# Designing an antibody Fv against a Eubacteriales core-binding (CB) domain-containing protein

Target sequence: MSNLYEKMKFEMELRGYSQNTKKHYLNHVRLLERFCNKPLEQILSDEIKQYLHHRIKKGVSYSNIDISCNAFKVMFNSVLKRNWSDDIIIRPKY

Starting Fv, numbered sequentially along each chain: VH: EVQLVESGGGLVQPGGSLRLSCAASGFTIDDFWIHWVRQAPGKGLEWVASINPDSGLTYYADSVKGRFTISADTSKNTAYLQMNSLRAEDTAVYYCARTGEDLEIPNVLEYWGQGTLVTVSS VL: DIQMTQSPSSLSASVGDRVTITCRASQSVSSYLAWYQQKPGKAPKLLIYSASSLQSGVPSRFSGSRSGTDFTLTISSLQPEDFATYYCQQYYSKPFTFGEGTKVEIK

A model of the two together, with the target as the first chain:
Amino acid sequence: MSNLYEKMKFEMELRGYSQNTKKHYLNHVRLLERFCNKPLEQILSDEIKQYLHHRIKKGVSYSNIDISCNAFKVMFNSVLKRNWSDDIIIRPKY
Amino acid sequence: EVQLVESGGGLVQPGGSLRLSCAASGFTIDDFWIHWVRQAPGKGLEWVASINPDSGLTYYADSVKGRFTISADTSKNTAYLQMNSLRAEDTAVYYCARTGEDLEIPNVLEYWGQGTLVTVSS
Amino acid sequence: DIQMTQSPSSLSASVGDRVTITCRASQSVSSYLAWYQQKPGKAPKLLIYSASSLQSGVPSRFSGSRSGTDFTLTISSLQPEDFATYYCQQYYSKPFTFGEGTKVEIK
């Protein structure tokens, strides 16, 4: 599914992200796609919450979760135009 | 090395049950989706069911919903397919398969077992 | 459900021939299309993923392409070890579905 990931890479280049940041954000989105076992365009906001909750239960740091949320905003809001607000993708509190 | 070994196939009467096992070695099943794919004699491939053993998420083909249950025991590194209310059309070689390790390879079936034959006949 | 119509069902070819197998999806599957090779008595082996990406260890004589809902597997110069049955598979939506297969036989 290279078209969406290429579009995401283009969006991150416009933001001036470093190569390392772009790689990490792409990987965070790829892990979500693998978890859901469905194409990105079919993933719902509740499934993102389920994924993030699962990672928190597995002991993933909240700073890592914040990176995931930022990466998901690029893919789902900027690329897929879902218009999801911060209220829809809720980050866990420290 | 990655290996998947299916077992539990055999001859069963219509309406009967069997439990297939998919024993994994060379990797931890918690980290991957495990799928069952079947192939009727002389026929093509049909996806049956999928499980993510870490999350417990499962999916089933409509043809087996309500009759088959996919499960995993992570302590035994083994996935299972419980097949109930078997019908003649369930006769097939059953393969288990795993997704790849490379994140750039999408949810495709990179590793396959040798298969186990299930025959449903009266 | 997304149906995958594969053609031809069988073909005969000689070593060195260019072989083309096609698969048509009944609706868009984007590029979520894989090709597998299966030899008698063996499990399928992944050849192509994402419509056109070559799996590691697969010879470069294999290639895949997409035009809309039409997908093509090409073997540029058939080798003796390529006589097998080939399947396409969409993994865009569940249920994941396969084509009915194309048996490639020695002429």
């Amino acid at each position: 599914m290279s078209n969406l990931y290429e579009k995401m890479k283009f969006e991150m280049e416009l933001r001036g992200y470093s190569q390392n940041t772009k790689k990490h954000y792409l990987n965070h989105v790829r892990l979500l796609e693998r978890f859901c076992n469905k194409p990105l365009e079919q993933i719902l906001s509740d499934e993102i919450k389920q994924y993030l909750h699962h990672r928190i239960k597995k002991g993933v740091s909240y700073s890592n979760i914040d990176i995931s949320c930022n990466a998901f905003k690029v893919m789902f809001n900027s690329v897929l135009k879902r218009n999801w607000s911060d209220d829809i993708i809720i980050r866990p509190k420290y | 090395e990655v290996q998947l070994v299916e077992s539990g196939g055999g001859l069963v009467q219509p309406g009967g049950s069997l439990r297939l096992s998919c024993a994994a070695s060379g990797f931890t099943i918690d980290d991957f989706w495990i799928h069952w794919v079947r192939q009727a004699p002389g026929k093509g491939l049909e996806w049956v069911a999928s499980i993510n053993p870490d999350s417990g998420l499962t999916y089933y083909a409509d043809s087996v919903k309500g009759r088959f249950t996919i499960s995993a025991d992570t302590s035994k590194n083994t996935a299972y397919l419980q097949m109930n209310s078997l019908r003649a059309e369930d006769t097939a070689v059953y393969y288990c398969a795993r997704t790849g390790e490379d994140l750039e390879i999408p949810n495709v079936l990179e590793y396959w077992g040798q298969g186990t034959l299930v025959t449903v006949s009266s | 459900d997304i149906q995958m119509t594969q053609s031809p069902s069988s073909l005969s070819a000689s070593v060195g021939d260019r072989v083309t197998i096609t698969c048509r999806a009944s609706q868009s599957v984007s590029s979520y299309l894989a090709w597998y090779q299966q030899k008698p008595g063996k499990a399928p082996k992944l050849l192509i993923y994402s419509a056109s990406s070559l799996q590691s260890g697969v010879p470069s004589r294999f290639s895949g392409s997409r035009s809309g809902t039409d997908f093509t597997l090409t073997i540029s110069s058939l080798q003796p070890e390529d006589f097998a049955t080939y399947y396409c598979q969409q993994y865009y939506s569940k249920p994941f579905t396969f084509g009915e297969g194309t048996k490639v036989e020695i002429k």

All structures and binding outcomes here come from prediction, not measurement.

## Mutant 1

Q: What does heavy-chain Trp33His/light-chain Lys94Leu do to the starting design, our first baseline?

A: Computed binding goes down sharply. Trp33 packs against target Phe35 and Asn37 and hydrogen-bonds to the target's Arg34 backbone, while Lys94 bonds to its Asn37 backbone. Histidine offers less surface and leucine no side-chain donor, so either could be responsible. No reliable pose emerges.

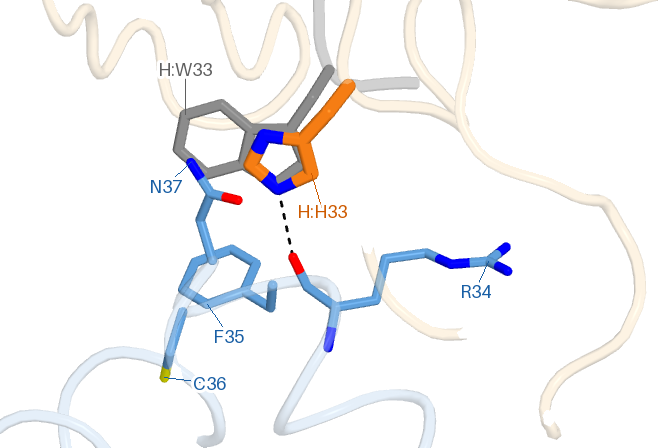
Heavy-chain Trp33His beside target Arg34, Phe35 and Asn37, with the old side chain gray, the new orange and the target blue. Throughout, dashed lines are the polar contacts of just the one model drawn; some don't hold up in repeat predictions, and the text doesn't count them.

## Mutant 2

Q: Does heavy-chain Phe32Gln matter?

A: Predicted affinity is about the same, and the baseline stays. Both side chains merely graze target Arg34, suggesting the ring contributes little here.

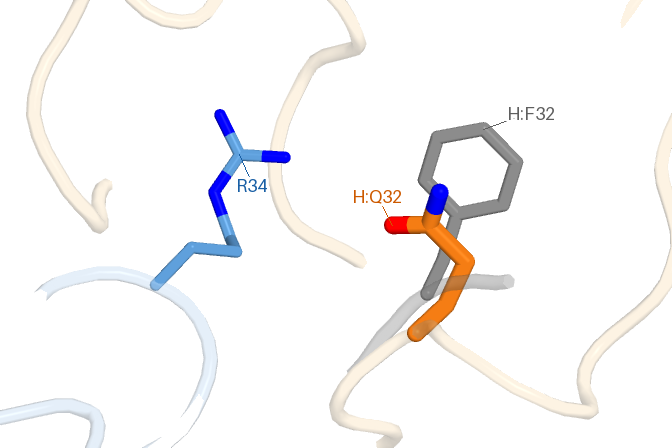
Heavy-chain Phe32Gln beside target Arg34.

## Mutant 3

Q: How does heavy-chain Asn52Arg/Asp54Ile fare?

A: It is predicted to diminish binding greatly. In CDR-H2, Asp54 hydrogen-bonds to target His54 and forms a salt bridge with target Lys58; isoleucine can do neither. Arginine may also crowd target Phe35, though the modelled complex is uncertain.

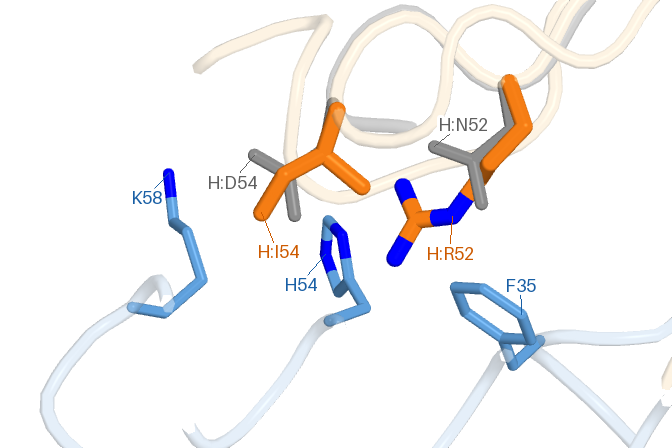
Heavy-chain Asn52Arg/Asp54Ile overlaid on the baseline pose near target Phe35, His54 and Lys58.

## Mutant 4

Q: What about heavy-chain Asp54Glu/Asn107Ser?

A: Predicted affinity is much lower. Glutamate keeps the charge but may overshoot target His54 and Lys58. Serine may fall short of target Asn37, which Asn107 hydrogen-bonds to. Without a dependable structure, both explanations remain open.

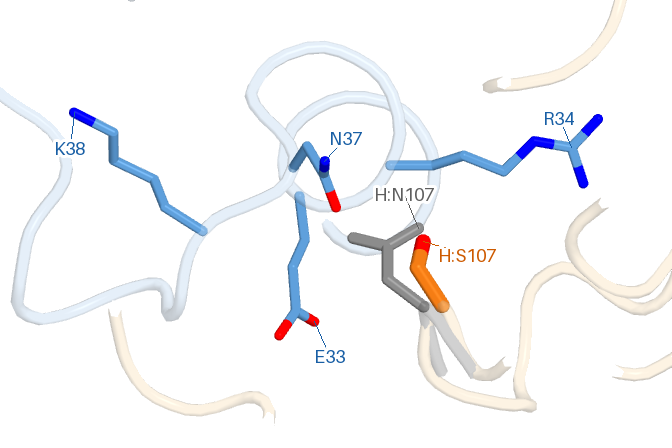
Heavy-chain Asn107Ser overlaid on the baseline pose near target Glu33 and Asn37.

## Mutant 5

Q: What follows from heavy-chain Asn107Val/light-chain Ser93Lys?

A: Computed binding goes down. Valine cannot keep the hydrogen bond to target Asn37 and may be too short to compensate through packing. Ser93 only brushes target Gln42, and the uncertain pose leaves lysine's role unclear.

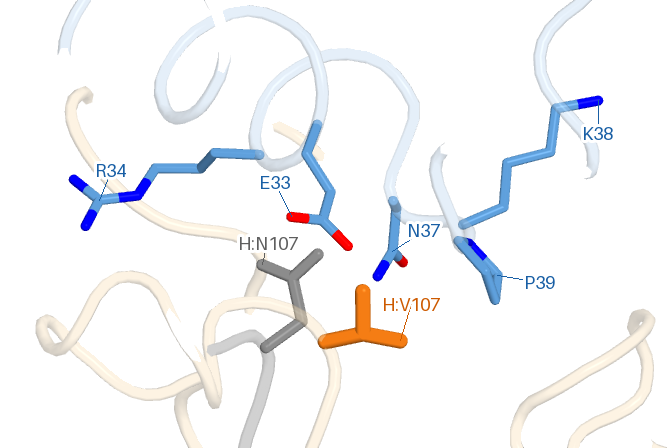
Heavy-chain Asn107Val beside target Asn37, Lys38 and Pro39.

## Mutant 6

Q: And heavy-chain Asn107Leu?

A: Computed binding goes up, making this the baseline. The CDR-H3 leucine gives up the hydrogen bond to target Asn37 but rests against target Glu33, Asn37, Lys38 and Pro39. Broader packing apparently outweighs the bond, and leucine reaches farther than serine or valine.

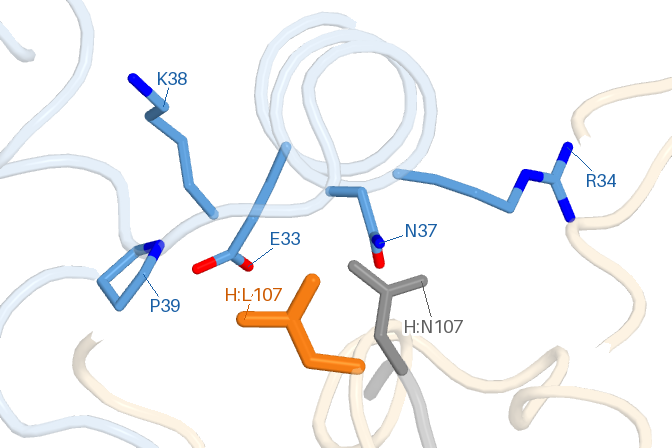
Heavy-chain Asn107Leu beside target Glu33, Asn37, Lys38 and Pro39.

## Mutant 7

Q: What is the effect of heavy-chain Ser55His?

A: Predicted affinity is far lower. Ser55 lies against target Phe35, where a bulky ring probably lacks room. No convincing complex is modelled.

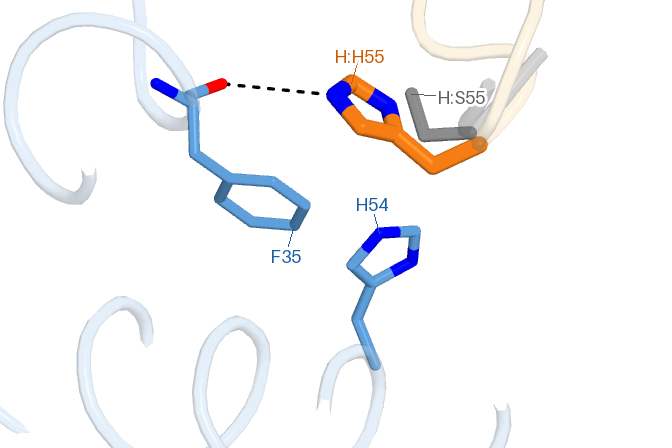
Heavy-chain Ser55His beside target Phe35 and His54.

## Mutant 8

Q: How does heavy-chain Trp33Tyr/light-chain Tyr92Thr compare?

A: Computed binding goes down steeply, with no trustworthy pose. Trp33 bonds to the backbone of target Arg34 and Phe35, a geometry tyrosine may not reproduce. Threonine also removes the ring lying against target Gln42.

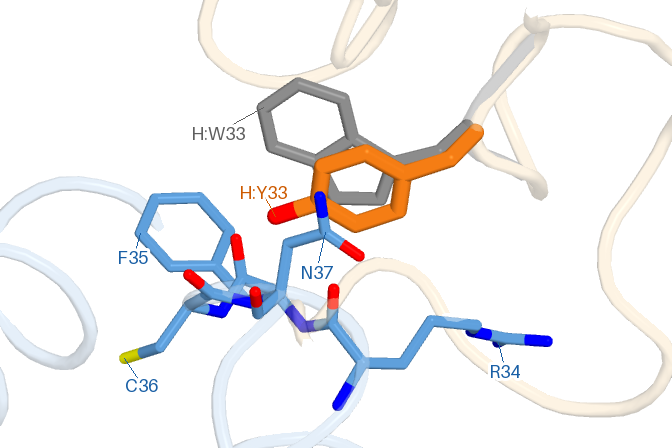
Heavy-chain Trp33Tyr overlaid on the baseline pose near target Arg34, Phe35 and Asn37.

## Mutant 9

Q: What happens with heavy-chain Phe32Ile and light-chain Tyr32Trp/Tyr92Glu?

A: The set is predicted to diminish binding severely. It replaces rings touching target Arg34, Pro39/Glu41 and Gln42, respectively. The new glutamate might repel target Glu41, but the placement is too uncertain to tell.

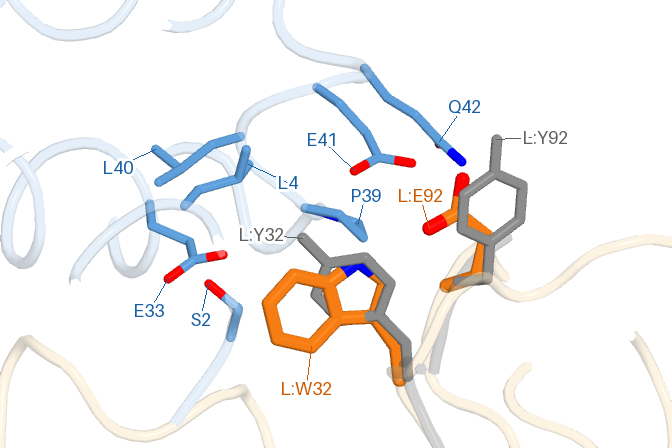
Light-chain Tyr32Trp/Tyr92Glu overlaid on the baseline pose near target Pro39, Glu41 and Gln42.

## Mutant 10

Q: What does light-chain Tyr92Phe/Ser93Arg/Lys94Tyr do?

A: Predicted affinity is higher, and all three CDR-L3 mutations enter the baseline. Phe92 packs against target Glu41 and Gln42, while Arg93 hardly reaches the target. Tyr94 keeps lysine's bond to the backbone of target Asn37 and adds one to its side chain, as does heavy-chain His35. This richer network may explain the gain, though no mutation is isolated.

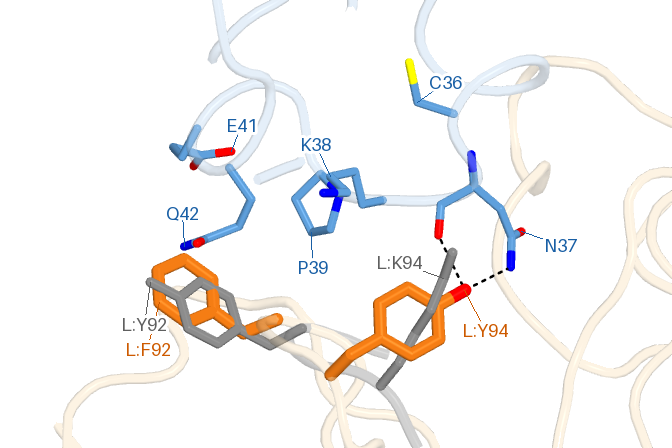
Light-chain Tyr92Phe/Lys94Tyr beside target Asn37, Glu41 and Gln42.

## Mutant 11

Q: What about light-chain Ser30Tyr/Phe92Val?

A: Computed binding goes down markedly, and the pose becomes unreliable. Valine may cover target Glu41 and Gln42 less well than a ring. Tyrosine adds bulk where Ser30 just skims target Met1 and Glu41.

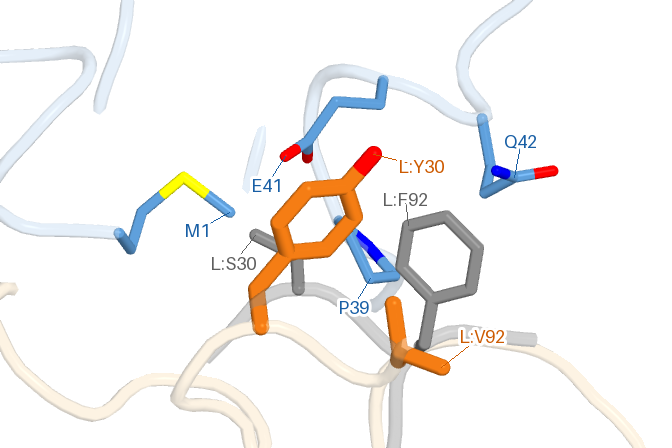
Light-chain Ser30Tyr/Phe92Val beside target Met1, Glu41 and Gln42.

## Mutant 12

Q: How does heavy-chain Leu103Phe with light-chain Ser31Phe/Phe92Ala fare?

A: Predicted affinity is much lower. Leu103 nestles against target Arg30, Leu31 and Arg34, where phenylalanine may fit poorly. Alanine strips away the Phe92 ring, while Ser31 has no stable contact to lose. The complex is not modelled with confidence.

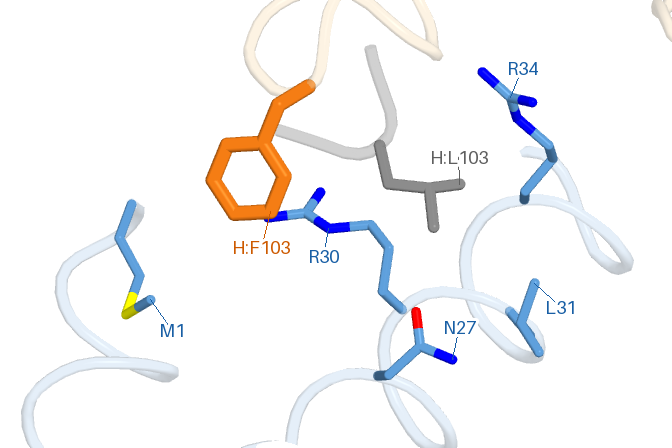
Heavy-chain Leu103Phe beside target Arg30, Leu31 and Arg34.

## Mutant 13

Q: What comes of heavy-chain Tyr59Gln/light-chain Phe92Leu?

A: The pair is predicted to diminish binding substantially, leaving no settled pose. Tyr59 bonds to the target's Cys36 backbone and touches its Lys38; glutamine may be too short for this. Leucine is hydrophobic but lacks Phe92's flat face.

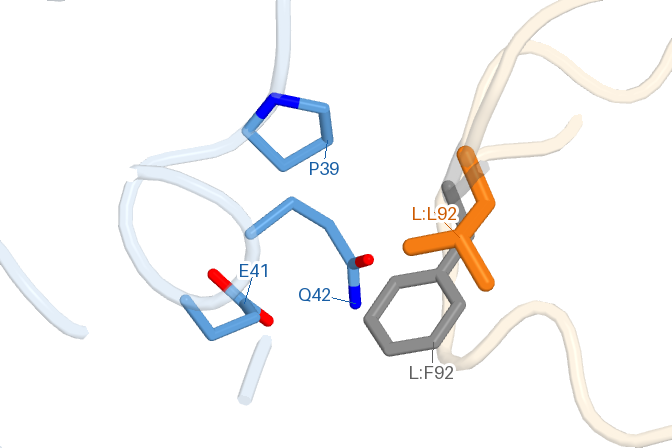
Light-chain Phe92Leu beside target Pro39, Glu41 and Gln42.

## Mutant 14

Q: And heavy-chain Asp54Ser/Leu103Tyr with light-chain Phe92Leu?

A: Computed binding goes far down. Serine forfeits the salt bridge to target Lys58, tyrosine may crowd the helix around target Arg30, and the Phe92 ring is gone. The uncertain structure cannot separate these effects.

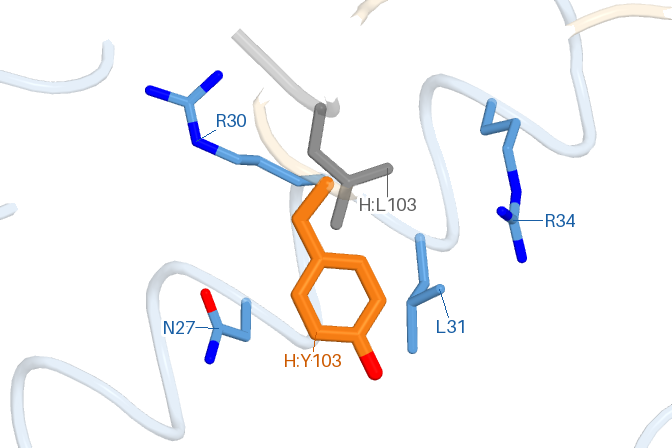
Heavy-chain Leu103Tyr beside target Arg30, Leu31 and Arg34.

## Mutant 15

Q: What does heavy-chain Glu104Arg/light-chain Arg93Ser change?

A: It is predicted to boost binding and becomes the baseline. Arg104 packs against target Arg30, which glutamate only grazed, while the restored Ser93 stays peripheral. The contacts explain this poorly: like charges now meet, and heavy-chain His35 loses its bond to target Asn37.

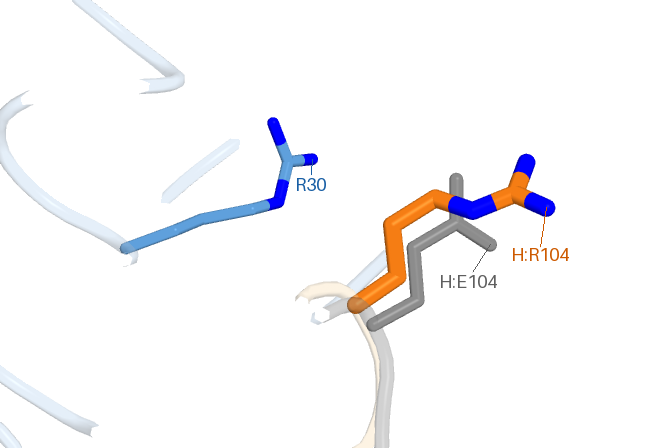
Heavy-chain Glu104Arg beside target Arg30.

## Mutant 16

Q: How does heavy-chain Trp33Phe/Ser55Val with light-chain Phe92Ser compare?

A: Predicted affinity is far lower. Phe33 still touches target Cys36 and Asn37 but, lacking tryptophan's ring NH, loses the backbone bonds to target Arg34 and Phe35. Ser92 scarcely reaches target Gln42. These losses probably outweigh Val55's added contact with target His54.

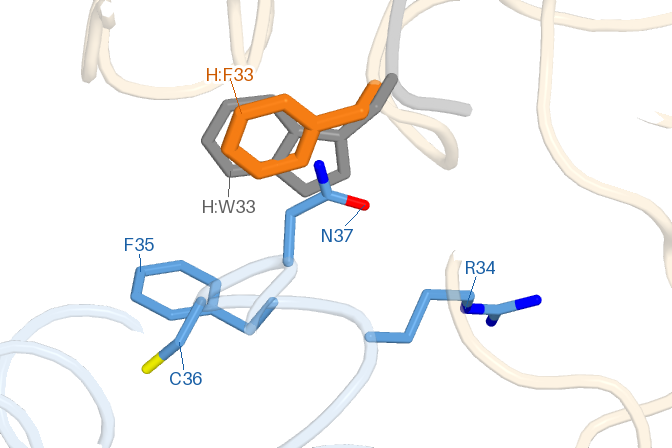
Heavy-chain Trp33Phe beside target Arg34, Phe35, Cys36 and Asn37.

## Mutant 17

Q: What is the effect of heavy-chain Tyr59Arg/Pro106Gln?

A: Computed binding goes up, and both mutations are kept. Arg59 preserves the bond to the target's Cys36 backbone and adds a salt bridge to its Glu47, despite the like charge of target Lys38 nearby. Where proline only packed against target Glu33, Gln106 hydrogen-bonds to it and to the target's Arg30 backbone. Either mutation, or both, could supply the gain.

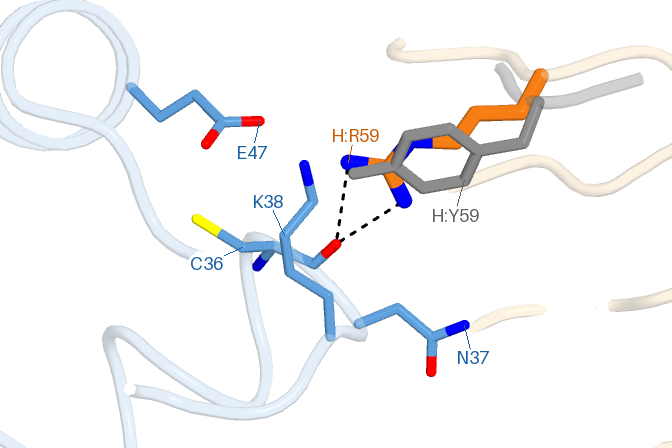
Heavy-chain Tyr59Arg beside target Cys36, Lys38 and Glu47.

## What this target wants

Mutant 17 is the best design, with a confidently modelled interface and far higher predicted affinity than the start. It carries heavy-chain Tyr59Arg/Glu104Arg/Pro106Gln/Asn107Leu and light-chain Tyr92Phe/Lys94Tyr.

Final sequence: VH: EVQLVESGGGLVQPGGSLRLSCAASGFTIDDFWIHWVRQAPGKGLEWVASINPDSGLTRYADSVKGRFTISADTSKNTAYLQMNSLRAEDTAVYYCARTGEDLRIQLVLEYWGQGTLVTVSS VL: DIQMTQSPSSLSASVGDRVTITCRASQSVSSYLAWYQQKPGKAPKLLIYSASSLQSGVPSRFSGSRSGTDFTLTISSLQPEDFATYYCQQYFSYPFTFGEGTKVEIK

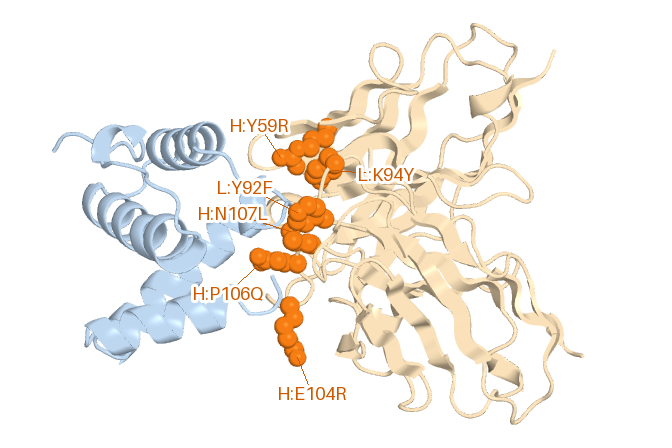
The final complex, with the target pale blue, the binder pale orange and side chains changed from the start as orange spheres.

The predictions favor a binder that grips the target's helix end and loop from Arg30 to Gln42, centered on Asn37.

On the heavy chain, they favor Trp33 for backbone hydrogen bonds, Asp54 for target His54 and Lys58, and a small residue at 55 against target Phe35. Leucines at 103 and 107 supply packing, while long polar side chains, Arg59 and Gln106, reach target Glu47 and Glu33.

On the light chain, they favor aromatic rings at 32 and 92 along target Pro39 to Gln42, with Tyr94 bonding to target Asn37.

They argue against replacing heavy-chain Trp33 or Asp54, putting rings at heavy-chain 55 or 103, or removing the ring at light-chain 92. Only heavy-chain Ser55His and Asn107Leu shift computed binding as single mutations, so the other preferences are more tentative.